Reading a minibinder interface through its mutants

The target is stalked cell differentiation-controlling protein from Gammaproteobacteria, possibly a single domain of it: MARILIVDDSPTEMSKMAKMLEKSGHEVLQATNGADGVALARQEKPDAVLMDIVMPGLNGFQATRQLMKDPETSAIPVIVVTTKDQETDRVWAKRQGAVDYITKPVDEVLLFQTLKKALATKPASPRQPDA

The starting design is an 83-residue minibinder: SKRSPRRIRKLITYLRYFLLYYMPELSKEYEEPPEVTEEEFKEASKEFSKEEIEKIVDKLADAEDYKSFIKAAEEIIEEYEEQ

The site on the target combines the helical residues Phe61, Gln62, Glu87, Thr88, Asp89, Val91, Trp92 and Arg95 with the loop residues Asn59, Lys84 and Gln86. The binder faces it mainly with helices 1, 3 and 4. All structures and binding effects here, however plausible, are computed rather than measured.

Mutations always refer to the binder. Each mutant is made from, and compared with, the parent, meaning the best design so far. The parent changes only where stated.

Problem: What does K28S, in helix 2, do to the starting design?

Solution: It is predicted to strengthen binding, and the mutant becomes the parent. Neither lysine nor serine makes lasting contact with the target, so the contacts leave the gain unexplained.

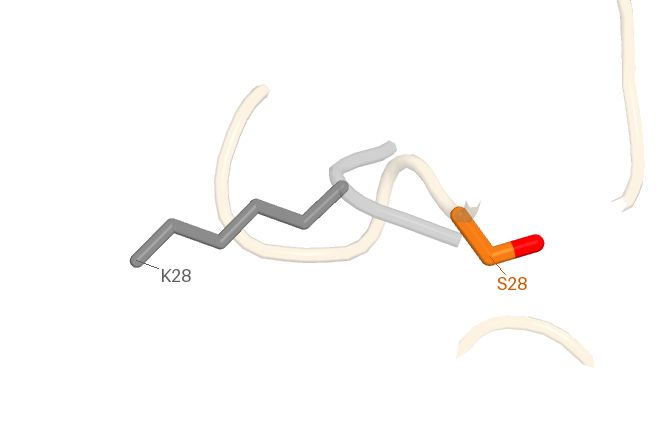
K28S, with the old binder overlaid on the new pose and no target residue near enough to draw; close-ups show old side chains gray, new ones orange and target residues blue. These views use one predicted model apiece and draw its polar contacts as dashes; the text goes by what most predictions agree on, which may be fewer bonds.

Problem: How does Y21T/I53K, in helices 1 and 4, fare?

Solution: The calculation strongly disfavors it. Binder Tyr21 rests against target Lys84, whereas threonine only grazes target Asn59 and Phe61. Binder Ile53 trades its packing against target Glu87, Thr88 and Val91 for a lysine salt bridge to Glu87. The charge pair apparently cannot repay the lost packing, though either mutation could be responsible.

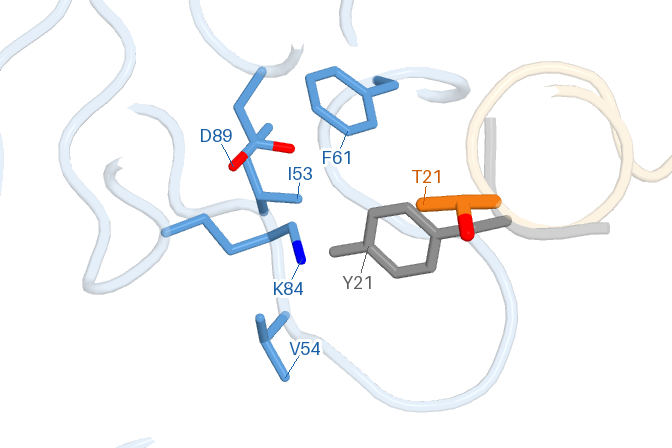
Y21T near target Phe61, Lys84 and Asp89.

Problem: What follows from F41L, in helix 3?

Solution: Binding is predicted to weaken greatly. Binder Phe41 lies against target Gln86 and Thr88, and with leucine no reliable pose emerges. Both side chains are hydrophobic, so the ring's size and flat shape probably matter.

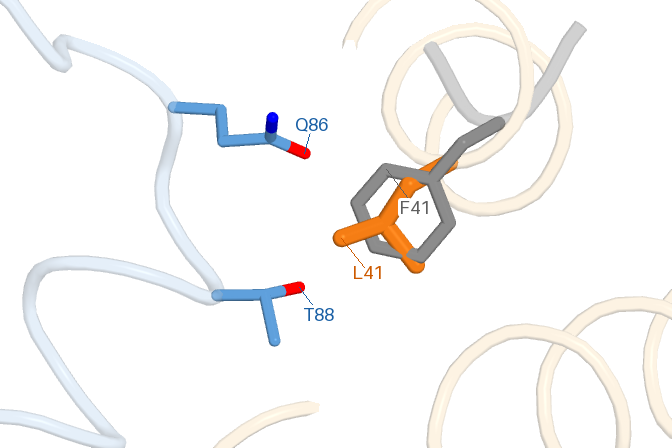
F41L beside target Gln86 and Thr88.

Problem: What happens with E54L/D58W, both in helix 4?

Solution: The pair is predicted to be very harmful. Binder Glu54 leans on target Val91, and Asp58 just reaches target Arg95. The mutant cannot be placed with confidence, so the cause is uncertain, but removing acids near an arginine and adding bulk may both cost something.

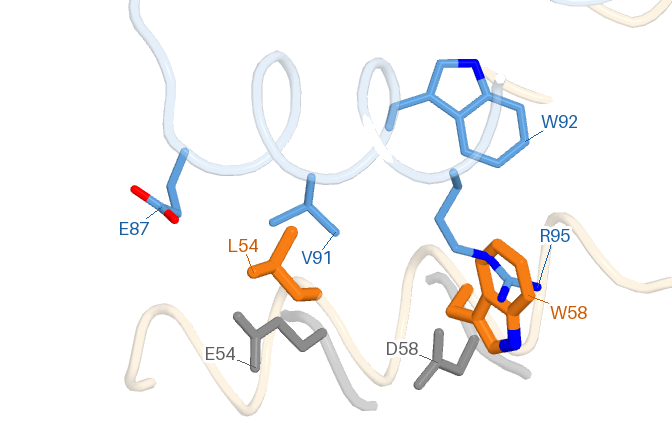
E54L/D58W overlaid on the parent's pose, with target Glu87, Val91, Trp92 and Arg95.

Problem: How does the calculation judge F18G/E38N, in helices 1 and 3?

Solution: It is heavily disfavored. In the parent, Phe18 covers target Thr88 and Trp92, while Glu38 forms a salt bridge with target Lys84. Glycine removes the ring and tends to loosen helices, and asparagine removes the charge. With no dependable pose, these effects cannot be separated.

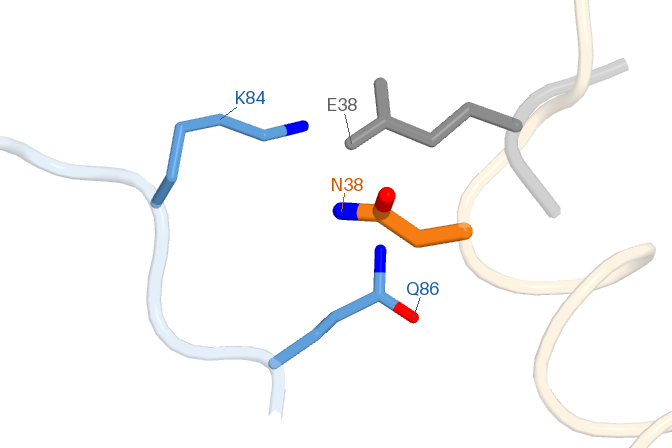
E38N overlaid on the parent's pose, with target Lys84 and Gln86.

Problem: What is the effect of Y22M, in helix 1?

Solution: It is predicted to weaken binding. Like tyrosine, methionine nestles against target Phe61, Thr88, Asp89 and Trp92 and keeps a backbone hydrogen bond with Trp92. It cannot make tyrosine's hydrogen bond to Asp89, however. Losing that bond and the rigid ring seems to outweigh gains elsewhere, including a salt bridge from binder Lys50 to target Glu87.

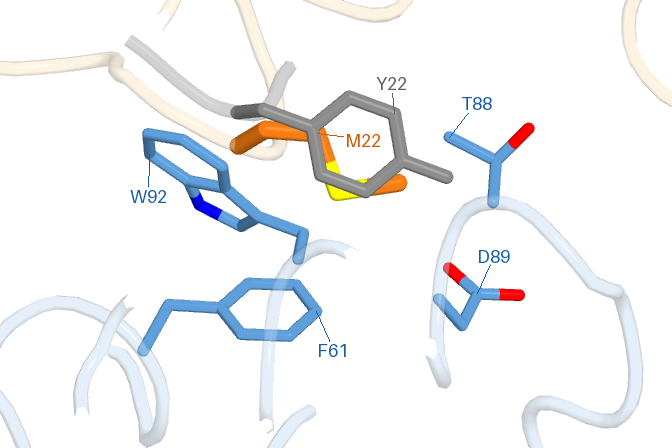
Y22M among target Phe61, Thr88, Asp89 and Trp92.

Problem: What comes of S45E/E82K, in helix 3 and the C-terminal tail?

Solution: The calculation favors this mutant, which becomes the parent. Binder Ser45 hardly reaches target Gln86. The longer glutamate hydrogen-bonds to Gln86 and to both the side chain and backbone of Thr88, while lying along Gln86 and Glu87. Binder position 82 stays clear of the target, so Glu45 is the likelier source of the gain, although it is not tested alone.

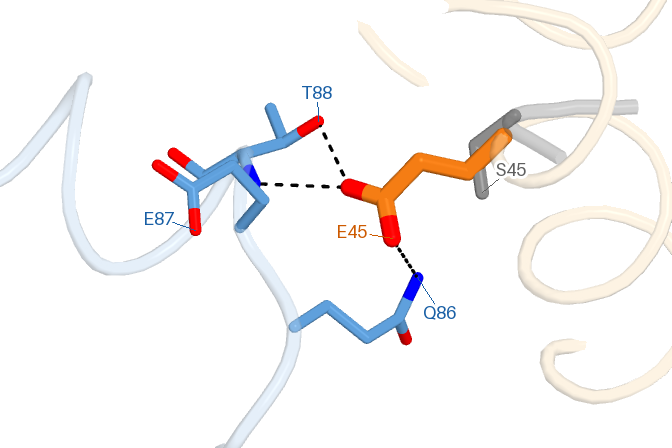
S45E beside target Gln86, Glu87 and Thr88.

Problem: How does Y22S, in helix 1, compare with the parent?

Solution: Predicted binding is much weaker. Serine still touches target Phe61 and Trp92, and the backbone bond survives, but the packing against Thr88 and Asp89 disappears along with the Asp89 hydrogen bond. Methionine keeps that packing and costs less, suggesting that filling this space matters as well as bonding within it.

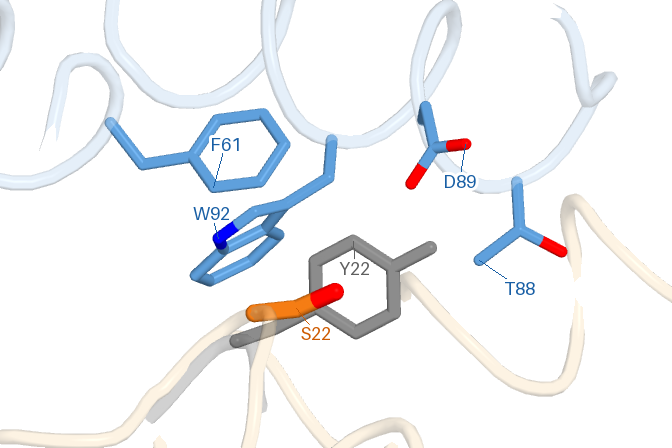
Y22S among target Phe61, Thr88, Asp89 and Trp92.

Problem: What does Y14L/E38K, in helices 1 and 3, do?

Solution: It is predicted to do great harm. Binder Tyr14 both presses on and hydrogen-bonds to target Thr88, and leucine does neither. Reversing the charge at binder position 38 breaks the salt bridge to target Lys84. Nearby bonds rearrange too, with binder Glu45 losing its bond to Gln86, so no single loss can be blamed.

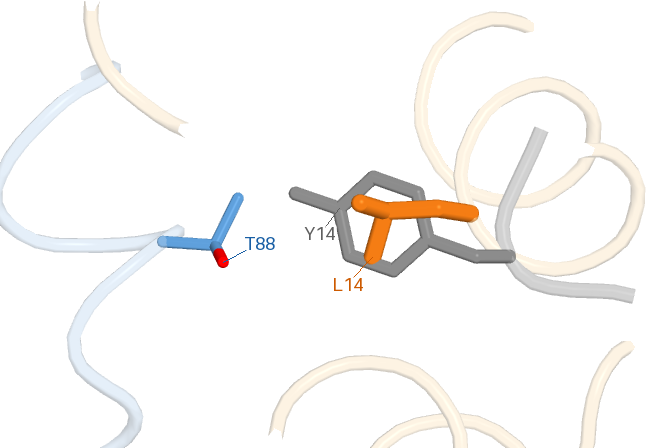
Y14L near target Thr88.

Problem: What about Y14F/P34I, in helix 1 and a loop?

Solution: The pair is predicted to be harmless, but with no clear gain the parent stays. Binder Phe14 gives up the hydrogen bond to target Thr88 yet still lies against it, and position 34 makes no lasting contact. The ring at position 14 therefore appears more important than its hydroxyl.

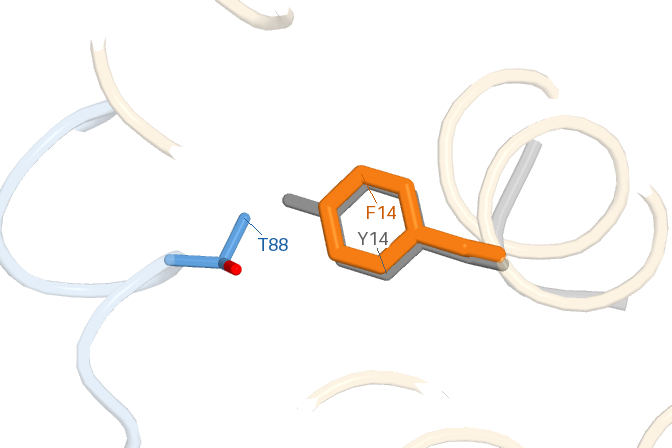
Y14F beside target Thr88.

Problem: How does L26I/E45D, in helices 2 and 3, fare?

Solution: Binding is predicted to weaken sharply. Binder Asp45 keeps the hydrogen bonds to target Thr88 but, being a carbon shorter than glutamate, loses the bond to Gln86 and the packing along Gln86 and Glu87. Reach may be the issue. Binder position 26 is off the interface, though an effect on the fold cannot be excluded.

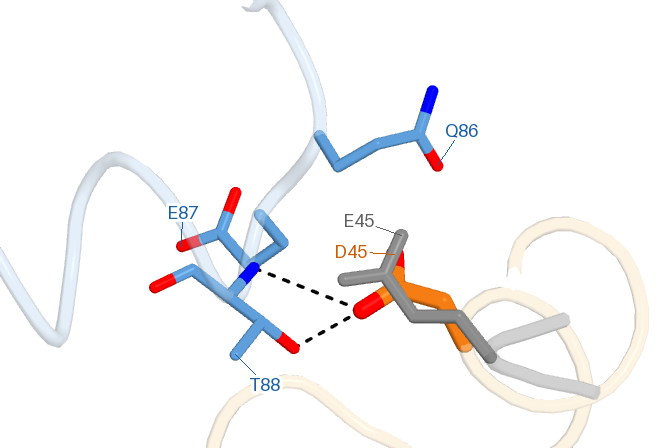
E45D beside target Gln86, Glu87 and Thr88.

Problem: What results from F41Y/V57I, in helices 3 and 4?

Solution: The calculation strongly disfavors the pair. Binder Tyr41 still meets target Gln86 but hydrogen-bonds to Thr88 instead of packing against it. Binder Ile57 keeps valine's contacts with target Val91 and Trp92 and extends to Thr88. These contacts do not readily explain so large a loss; crowding around Thr88 is one possibility.

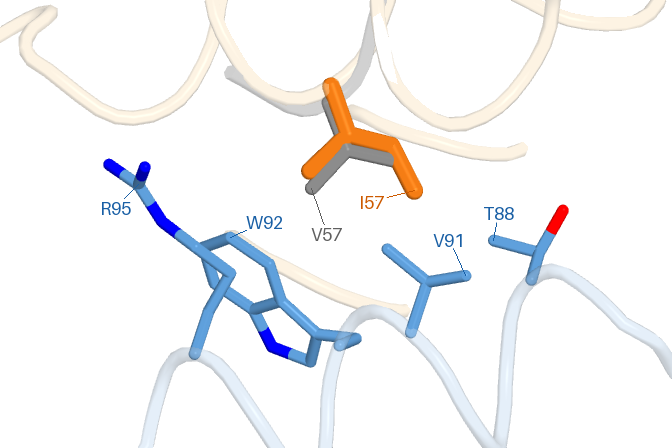
V57I near target Thr88, Val91, Trp92 and Arg95.

Problem: What happens when two earlier mutations meet in Y14F/E45D?

Solution: The combination is predicted to be very harmful. Binder Phe14 again keeps its packing on target Thr88 without the hydrogen bond, and Asp45 again loses Gln86 and Glu87. Since Y14F is tolerated alongside P34I, while both E45D mutants fare badly, the shortened acid is the probable cause.

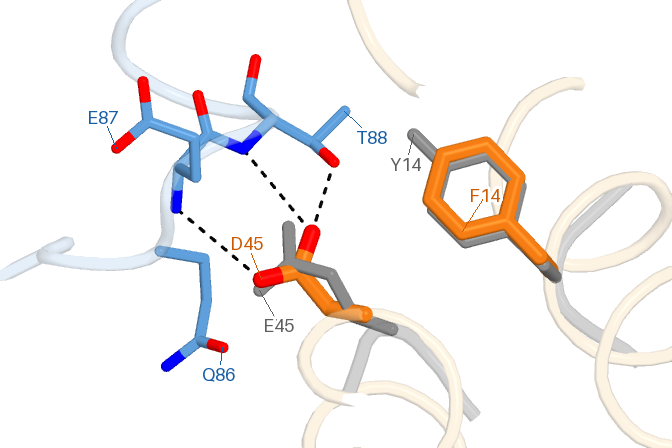
Y14F/E45D with target Gln86, Glu87 and Thr88.

Problem: What is the effect of Y21F/Y30L, in helix 1 and a loop?

Solution: It is predicted to be helpful, and this mutant becomes the parent. Binder Phe21 retains tyrosine's contact with target Lys84 and also settles against Phe61. A ring without a hydroxyl may better suit that aromatic neighbor and the lysine's hydrocarbon stem. Binder position 30 has no lasting target contact but could contribute indirectly.

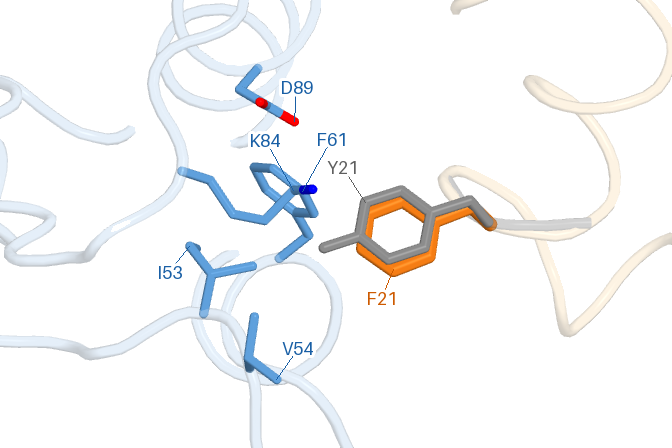
Y21F near target Ile53, Val54, Phe61 and Lys84.

Problem: What does R3N/E51K, near the N-terminus and in helix 4, do?

Solution: Predicted binding is essentially unchanged, and the parent stays. Neither position engages the target before or after mutation, which may be why altering their charges matters so little.

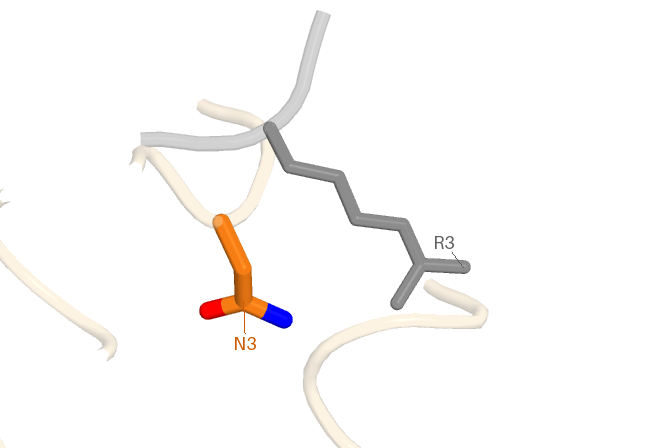
R3N, with the old binder overlaid on the new pose and no target residue near enough to draw.

Problem: How does the calculation judge E45T/A61I, in helices 3 and 4?

Solution: It is disfavored. Binder Thr45 only brushes target Gln86 and Thr88, giving up glutamate's hydrogen bonds. Binder Ile61 keeps alanine's contact with target Trp92 and adds Arg95. The loss fits a need for reach at position 45, though isoleucine's own effect is unknown.

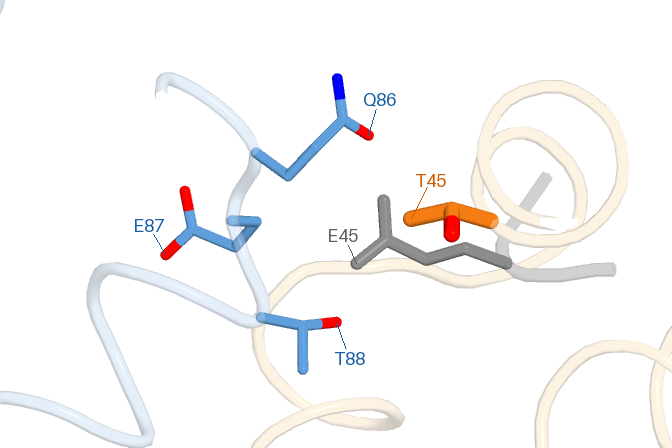
E45T near target Gln86, Glu87 and Thr88.

Problem: What follows from F21D/Y22H, adjacent in helix 1?

Solution: This mutant is predicted to weaken binding. Binder Asp21 trades packing against target Phe61 and Lys84 for a salt bridge to Lys84, but Glu38 loses its own bridge to that lysine, and the new charge sits near target Asp89. Binder His22 keeps the hydrogen bonds to Asp89 and Trp92 while no longer packing against Thr88 and Asp89. Reduced packing and charge repulsion may both contribute.

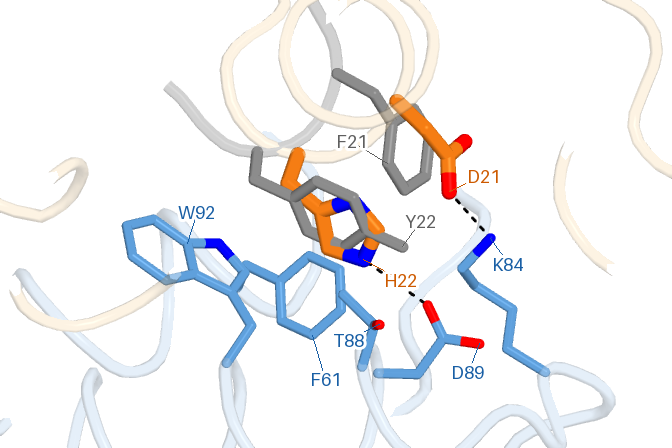
F21D/Y22H with target Phe61, Lys84, Thr88, Asp89 and Trp92.

Problem: How does V57F/D58E, adjacent in helix 4, fare?

Solution: A large weakening of binding is predicted. Binder Phe57 adds target Thr88 to valine's contacts with Val91 and Trp92, while Glu58 loses aspartate's salt bridge to target Arg95. The whole binder shifts, taking its Tyr14 and Phe18 off Thr88. The new ring may be wedging the surfaces apart, although the lost bridge could also matter.

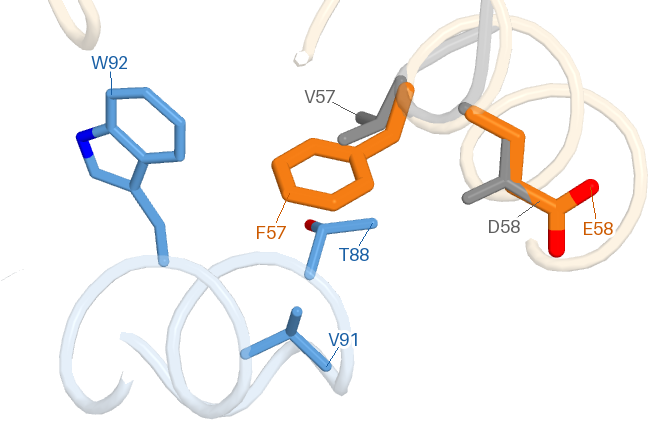
V57F/D58E, with the old binder overlaid on the new pose, near target Thr88, Val91 and Trp92.

Problem: What comes of Y14L/E45R, in helices 1 and 3?

Solution: The calculation disfavors it by a wide margin. Binder Leu14 again misses target Thr88, and Arg45 exchanges the hydrogen bonds to Gln86 and Thr88 for a salt bridge with Glu87. Binder Phe18 also leaves Trp92, and Phe21 leaves Phe61 and Lys84. The new charge pair seems poor compensation for such widespread losses.

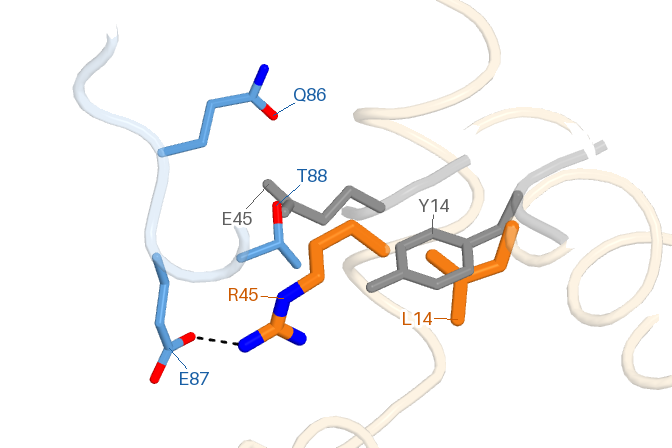
Y14L/E45R with target Gln86, Glu87 and Thr88.

The best design overall carries Y21F/K28S/Y30L/S45E/E82K. It is predicted to bind far more strongly than the start, with a confidently modelled interface.

Its sequence is: SKRSPRRIRKLITYLRYFLLFYMPELSSELEEPPEVTEEEFKEAEKEFSKEEIEKIVDKLADAEDYKSFIKAAEEIIEEYEKQ

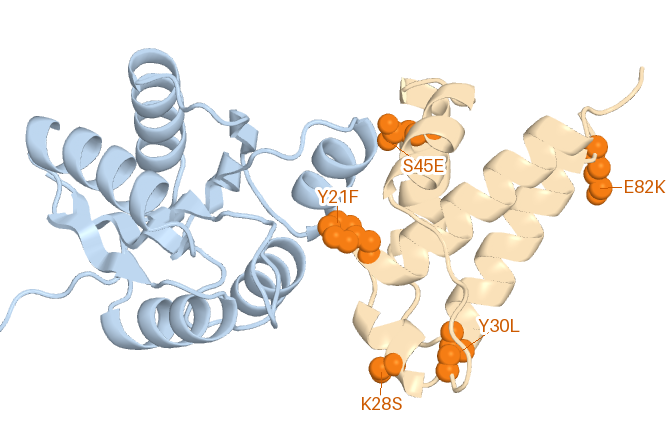
The final complex, with the target pale blue, the binder pale orange and side chains that differ from the start as orange spheres.

What does this target want from a binder? The predictions favor aromatic side chains fitted around target Thr88, Trp92 and Phe61. Binder position 22 does best with tyrosine, which both fills its space and hydrogen-bonds to Asp89, and position 41 with phenylalanine. Phenylalanine also appears to suit positions 18 and 21, while position 14 seems to accept either ring. Compact hydrophobic residues, binder Ile53, Val57 and Ala61, complete the cover from target Glu87 to Trp92.

Around this core, the predictions favor acids of the right length: binder Glu45 reaching both Gln86 and Thr88, Glu38 pairing with Lys84, and Asp58 pairing with Arg95. These preferences, like those at most positions other than 22 and 41, are inferred from paired mutations.

The calculation disfavors mutants that strip away interface rings, shorten Glu45, add bulk at position 57, place an acid beside target Asp89, or give up packing and hydrogen bonds for a new salt bridge. Positions away from the target also deserve a look, since K28S improves predicted binding without any lasting contact.